# Reading substitutions in a minibinder for GreA

Target, the bacterial transcription elongation factor GreA: MTNQTVYLTPEGQQGLEEQLSQLMIQRREITKRIQEEREFGAFAEGGDFDEAKNELAFVEGRIRSIQQQLRNAVVVKEHTTRMVGLGSHVVVKRSDGSEGTYTIVGSPEANPREGRISNESPIGHALVGKGVGDEVSVEVPAGTLSLTVLEIT

Starting binder, three helices in 63 residues: DDDEREEYEEELMDLLEAIFEYQGEDLDDDKEKELENYMEGFNLDGLYELIEIMRDMLMDMEQ

The predicted pose of the binder on its target:
Amino acid sequence: MTNQTVYLTPEGQQGLEEQLSQLMIQRREITKRIQEEREFGAFAEGGDFDEAKNELAFVEGRIRSIQQQLRNAVVVKEHTTRMVGLGSHVVVKRSDGSEGTYTIVGSPEANPREGRISNESPIGHALVGKGVGDEVSVEVPAGTLSLTVLEIT
Amino acid sequence: DDDEREEYEEELMDLLEAIFEYQGEDLDDDKEKELENYMEGFNLDGLYELIEIMRDMLMDMEQ
Repeated sequence: MTNQTVYLTPEGQQGLEEQLSQLMIQRREITKRIQEEREFGAFAEGGDFDEAKNELAFVEGRIRSIQQQLRNAVVVKEHTTRMVGLGSHVVVKRSDGSEGTYTIVGSPEANPREGRISNESPIGHALVGKGVGDEVSVEVPAGTLSLTVLEIT
Repeated sequence: DDDEREEYEEELMDLLEAIFEYQGEDLDDDKEKELENYMEGFNLDGLYELIEIMRDMLMDMEQ
């Protein structure tokens, strides 16, 4: 299997660690509930027991995913303002003259509704490596979106 | 999540069709397949962003 490097901000790493901690607590509670049902709830009907097993499987899958992300993580503590990279806060000008603001983050931290875009997303990928004043073309099958980098912080 | 991804993909195909219709151009199977292949490279966040890009393109045309 290929291990892919995951780049995170310190805040992103902390968020994943907190999620992992919560999931481990959930796993412990579910496991305890299943064990108690085996010992004293042998007369329990199968529906609730089966749901607990499914819940455990889901939680364990989430735990494995987060552990893999953390194992493969490189935490980026500082970034340059000379070009766009992980952690950059970027102001762009669109072709209609309006401004947009993006924060470049790793995929686990992405929330495009709040302006946090992955370095692997259409706009994020196009912005990485660009400097102030650069024109950036985001080519998609429907056409091309043009941006100009105004500020990097 | 599978349902949400399917909804985003349908929205993207609708947007592609609308963009080509507004331009007065024929939307062929090759362009639809190109978008489908492009979409495969993104998770839900990437697809959401692509929807926003294509919506902006259409809005600029309608202005």

The site on GreA includes a helix start at P122 and I123, a nonpolar strand-and-turn stretch from V140 to L145, and loops bearing D96, P112, R113 and S121. Residues numbered 94 or higher are always the target's; lower numbers, and all substitutions, belong to the binder.

All structures and binding outcomes here come from computer prediction, with no laboratory measurement. Each variant is built from and compared with the reference, the best design so far, which is initially the starting binder.

## 1. Y48F + E49G

Q: On the third helix, Y48 rests against GreA's P112 and R113. E49 hydrogen-bonds to S121 and the I123 backbone, and touches P122 and I123. What does Y48F + E49G do?

A: Computed binding goes down sharply, and no reliable complex emerges. Glycine removes E49's hydrogen-bonding group and tends to destabilize helices, making it the likelier cause, though Y48F may contribute.

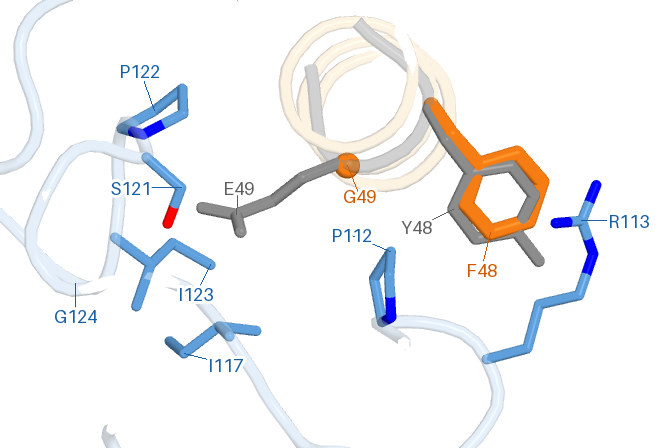
Y48F + E49G laid onto the reference pose near P112, R113, S121 and I123, with old side chains gray, new ones orange and target residues blue. The close-ups each come from a single predicted structure, whose polar contacts are dashed; the text goes by what most predictions agree on, which may be fewer bonds.

## 2. I19M + G46A

Q: I19, on the first helix, grazes the target's A142, while G46, on the third, grazes P122. How does I19M + G46A compare?

A: Predicted affinity is essentially unchanged, so the reference stays. M19 meets A142 more fully, A46 still only brushes P122, and F42 loses S121. These small shifts apparently add up to little.

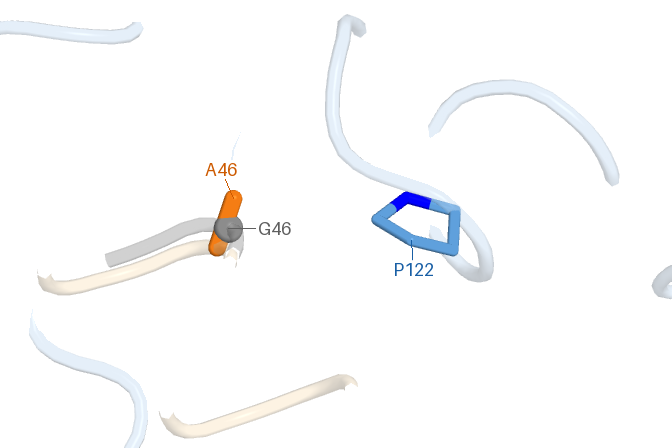
G46A beside the target's P122.

## 3. F42Y + L50K

Q: Loop residue F42 lies against GreA's S121 and P122, and third-helix L50 against V140. What follows from F42Y + L50K?

A: The variant is predicted to impair binding severely, leaving its placement uncertain. A charged lysine against nonpolar V140 is a plausible cause, but the tyrosine's added hydroxyl cannot be cleared.

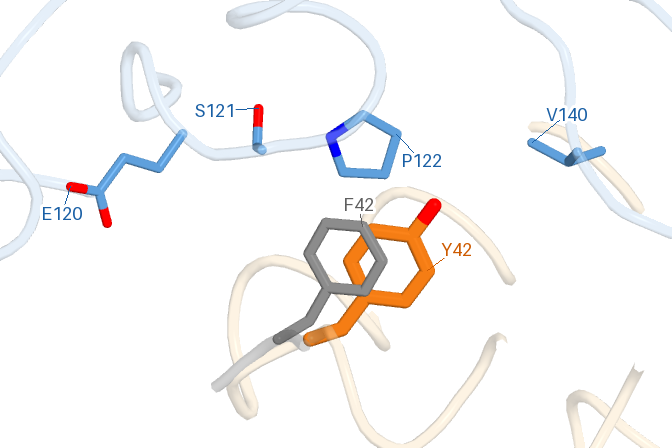
F42Y laid onto the reference pose near E120, S121, P122 and V140.

## 4. Y8E + F42W

Q: First-helix Y8 hydrogen-bonds to the target's R113, and F42 touches S121 and P122. How does Y8E + F42W fare?

A: It underperforms in silico. E8 finds no lasting partner, while W42 keeps the old contacts and adds E120. Nearby, E52 forms a salt bridge with R113, but R55 brings positive charge close and Y48 loses that residue. The disturbance around R113 may outweigh the larger ring's reach.

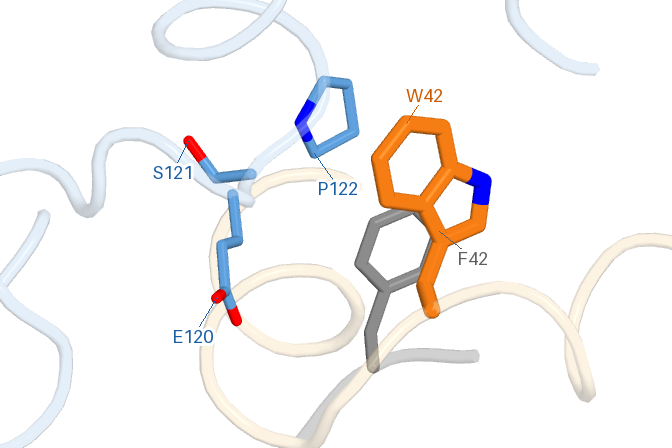
F42W with the target's E120, S121 and P122.

## 5. Y48F + M57Y

Q: Y48 touches P112 and R113. M57, late in the third helix, spans GreA's V140 and A142 through L145. What happens with Y48F + M57Y?

A: Predicted affinity is lower. F48 keeps both partners, but Y57 misses V140 and L145, and L16 and M54 lose A142. A rigid ring probably fits this turn less well than flexible methionine, although neither substitution is tested alone.

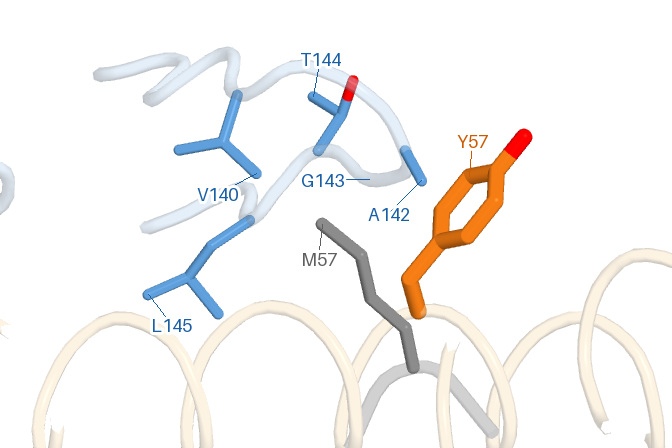
M57Y beside the target's V140 and A142 through L145.

## 6. L27A

Q: L27, in the loop after the first helix, has no persistent contact with GreA. What is the effect of L27A?

A: The result is a predicted loss. A27 also stays clear of the target, and F42 loses S121. The contacts explain little here; leucine may support the binder's own fold.

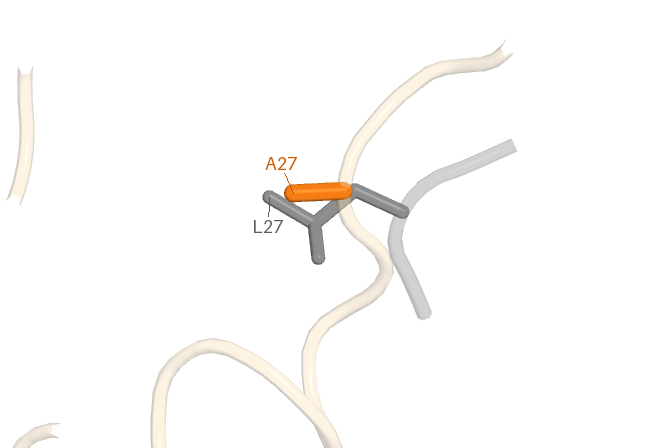
L27A, with no target residue near enough to draw.

## 7. Y8F + I53N

Q: Y8 hydrogen-bonds to R113, and third-helix I53 nestles among the target's P122, I123, V140 and L145. What does Y8F + I53N bring?

A: A large predicted loss, with no dependable binding pose. Polar asparagine is probably ill suited to that hydrophobic patch, and phenylalanine lacks the hydroxyl that bonded to R113. Either or both could be responsible.

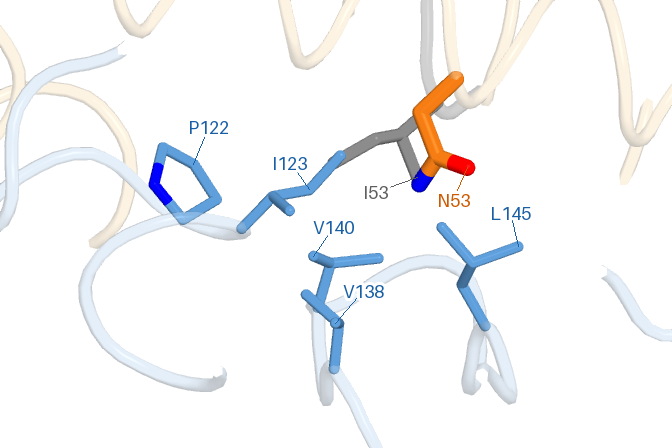
I53N laid onto the reference pose among P122, I123, V138, V140 and L145.

## 8. I19F

Q: I19 makes only glancing contact with GreA's A142. How does the binder respond to I19F?

A: Predicted affinity is far lower, and the complex can no longer be placed with confidence. Methionine was tolerated here in variant 2, so the broad, rigid ring may crowd the binder's helices or the target's turn.

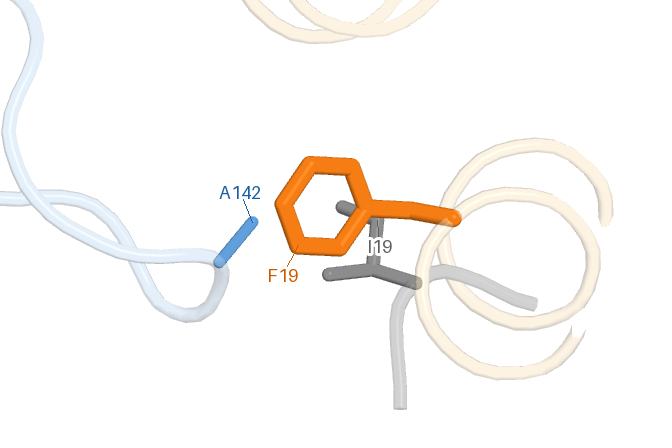
I19F near the target's A142.

## 9. D60E

Q: Near the end of the third helix, D60 sits close to the target's D96, another negative charge. What does D60E change?

A: Computed binding holds level, and the substitution is not kept. The longer glutamate hydrogen-bonds to S95, but an exposed bond competes with water and may be worth little.

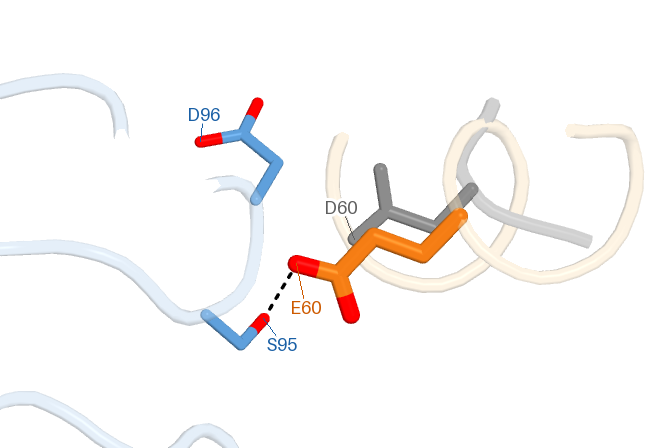
D60E beside the target's S95 and D96.

## 10. D26E

Q: D26 lies in the loop between the first two helices, without a regular partner on GreA. How does D26E perform?

A: It performs about like the reference in silico and is set aside. E26 makes no lasting contact either, as might be expected for a swap that preserves charge away from the interface.

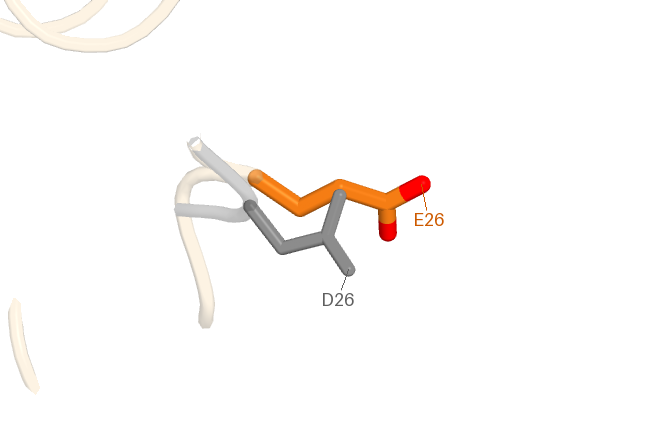
D26E, with no target residue close enough to show.

## 11. Y38I

Q: On the second helix, Y38 covers the target's V140 and P141. What comes of Y38I?

A: Computed binding goes down. I38 reaches only P141. Although L16 gains P141, L50 loses V140, M54 loses A142 and Y8 loses its bond to R113. The aromatic ring seems to help seat the wider interface.

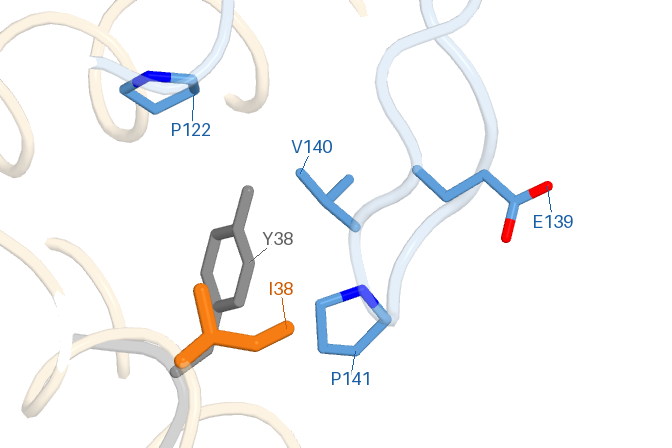
Y38I near the target's P122, E139, V140 and P141.

## 12. D45E + E49R

Q: D45, early in the third helix, touches GreA's A110 and P112. E49 hydrogen-bonds to S121 and the I123 backbone. Where does D45E + E49R lead?

A: It underperforms badly in silico and yields no trustworthy pose. Backbone NH groups at a helix start welcome a carboxylate, and arginine cannot accept their hydrogen bonds. That fits variant 1, though the longer E45 may also interfere.

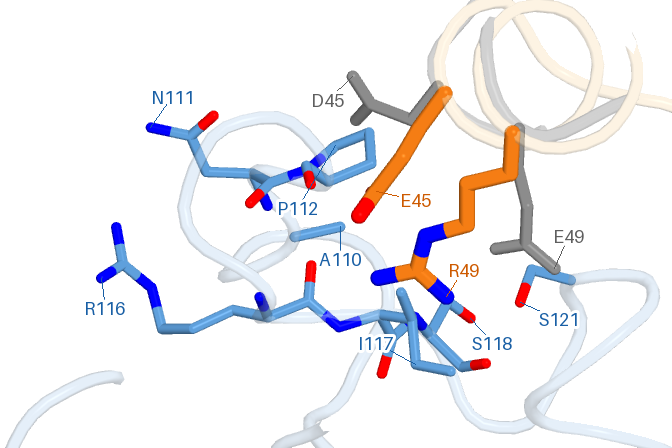
D45E + E49R laid onto the reference pose near A110, P112, I117 and S121.

## 13. D45F

Q: D45 is a short, charged residue against the target's A110 and P112. What does D45F do?

A: This single substitution is predicted to impair binding greatly, and no convincing complex forms. The position may have little room for anything larger, or aspartate may stabilize the start of the binder's own helix.

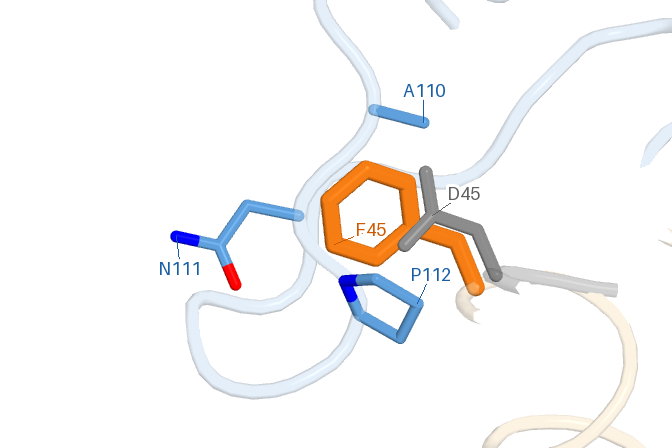
D45F beside the target's A110, N111 and P112.

## 14. K31R + D60E

Q: Second-helix K31 leans on GreA's P141, and D60 lies near D96. What is the outcome of K31R + D60E?

A: It is predicted to impair binding. R31 only skims P141, while E60 bonds to S95 and remains near D96. Since D60E alone was neutral, suspicion falls on arginine, whose wider tip may fit poorly beside the proline.

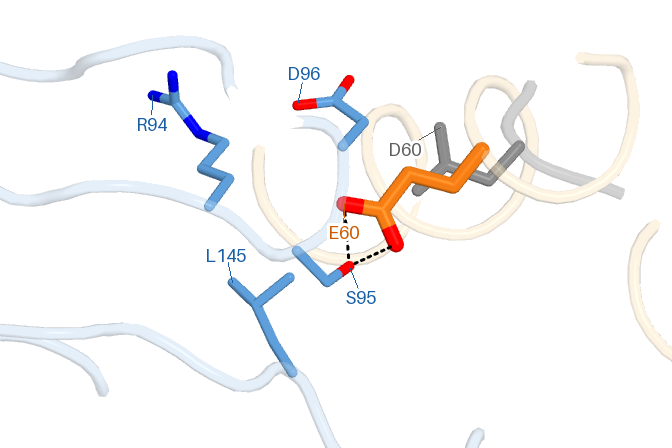
D60E with the target's R94, S95, D96 and L145.

## 15. D56I + D60E

Q: Third-helix D56 has no consistent target contact, and D60 neighbors the target's D96. How does D56I + D60E compare?

A: Computed binding goes up, and this variant becomes the reference. I56 settles against R94 and L145, and E60 touches D96 despite their matching charges. F42, D45 and M57 each shed a contact. Given the neutral result for D60E alone, the gain probably comes from isoleucine extending the nonpolar face, possibly helped by E60.

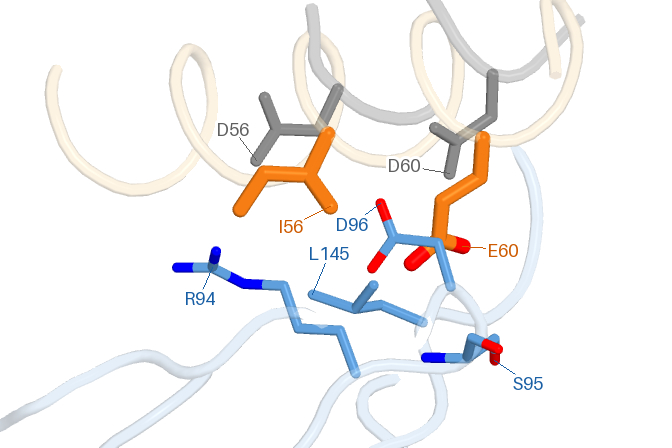
D56I + D60E beside the target's R94, S95, D96 and L145.

## 16. Y48D

Q: In the new reference, Y48 still lies against GreA's P112 and R113. What happens with Y48D?

A: Predicted affinity is lower. D48 forms a salt bridge with R113 but gives up P112, which E49 now touches. An exposed charge pair apparently cannot replace a ring covering both residues.

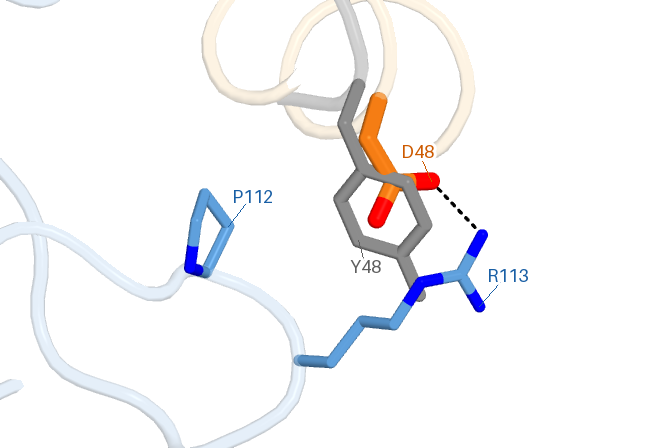
Y48D with the target's P112 and R113.

## 17. G46M

Q: G46 has no side chain and, in the current reference, no steady hold on the target. What does G46M bring?

A: A predicted gain, so M46 is carried forward. It reaches GreA's S121, although M57 loses L145. Methionine probably fills space that the short alanine of variant 2 could not, and it may also steady the helix.

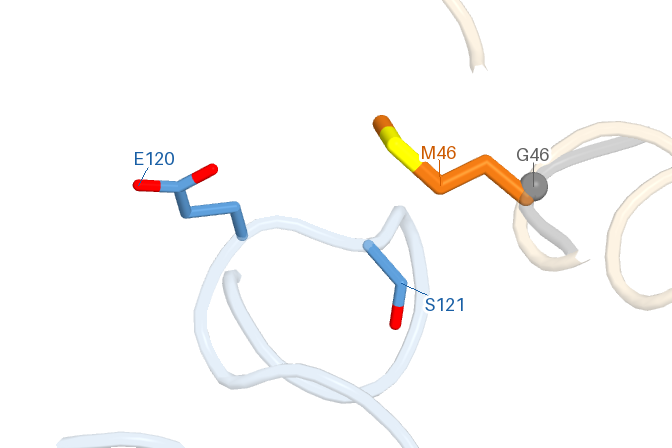
G46M beside the target's E120 and S121.

## 18. M54Y

Q: M54, midway along the third helix, touches the target's A142. How does M54Y fare?

A: Predicted affinity stays about the same, and the reference stands. Y54 lies against V140 and P141 and hydrogen-bonds to the P141 backbone, but leaves A142. The exchange appears to be roughly even.

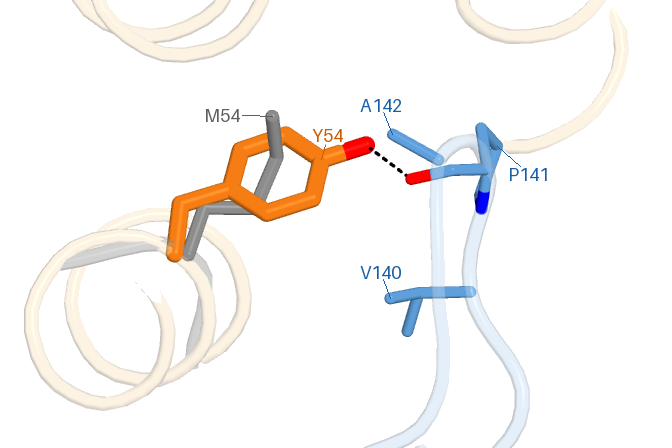
M54Y beside the target's V140, P141 and A142.

## 19. Q23R + M54Y

Q: Q23, late in the first helix, has no stable contact with GreA, while M54 touches A142. What follows from Q23R + M54Y?

A: The pair outperforms the reference in silico and replaces it. R23 and Y54 both hydrogen-bond to the A142 backbone, Y54 touches V140 and A142, and M46 gains E120. M54Y alone was neutral, so arginine likely makes the difference, by itself or by helping the tyrosine engage the turn.

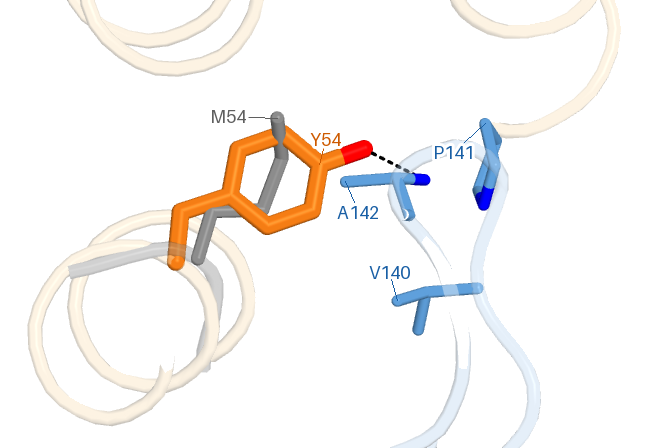
M54Y with the target's V140, P141 and A142.

## What GreA wants from a binder

The best design is variant 19, carrying Q23R + G46M + M54Y + D56I + D60E. Its modelled interface is confident, and its predicted binding is far better than the starting binder's.

Final sequence: DDDEREEYEEELMDLLEAIFEYRGEDLDDDKEKELENYMEGFNLDMLYELIEIYRIMLMEMEQ

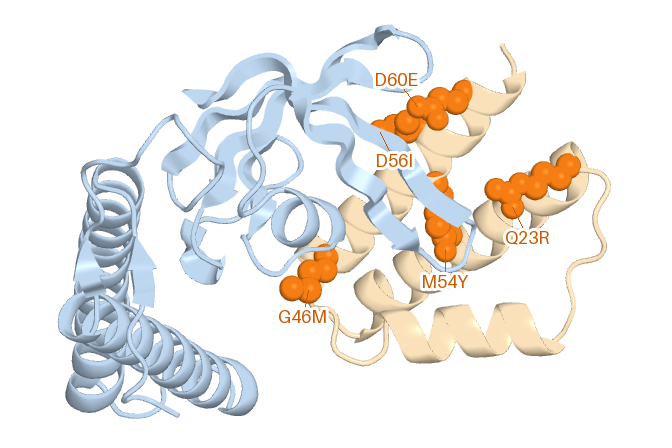
The final complex, with GreA pale blue, the binder pale orange and side chains that differ from the start as orange spheres.

The predictions favor a nonpolar third-helix face, with L50 and I53 over the target's I123, V140 and L145, flexible M57 at the turn, M46 beside E120 and S121, and I56 against R94. Aromatic rings are preferred at Y38, over V140 and P141, and at Y48, over P112 and R113.

Among polar contacts, they favor a carboxylate at position 49 for S121 and the I123 backbone, and the hydrogen-bond donors R23 and Y54 together at the A142 backbone. Y8 is worth keeping for R113, although the evidence at positions 8, 49, 50, 53 and 57 comes only from paired substitutions. Position 60 accepts either acidic residue.

The predictions argue against phenylalanine at 19 or 45, trading the rings at 38 or 48 for smaller side chains, and trimming L27, even though it lies off the interface. More tentatively, they discourage polar or charged residues at 50 and 53, tyrosine at 57 and arginine at 31. A new salt bridge or hydrogen bond is no guarantee of a predicted gain here, especially when it costs existing packing.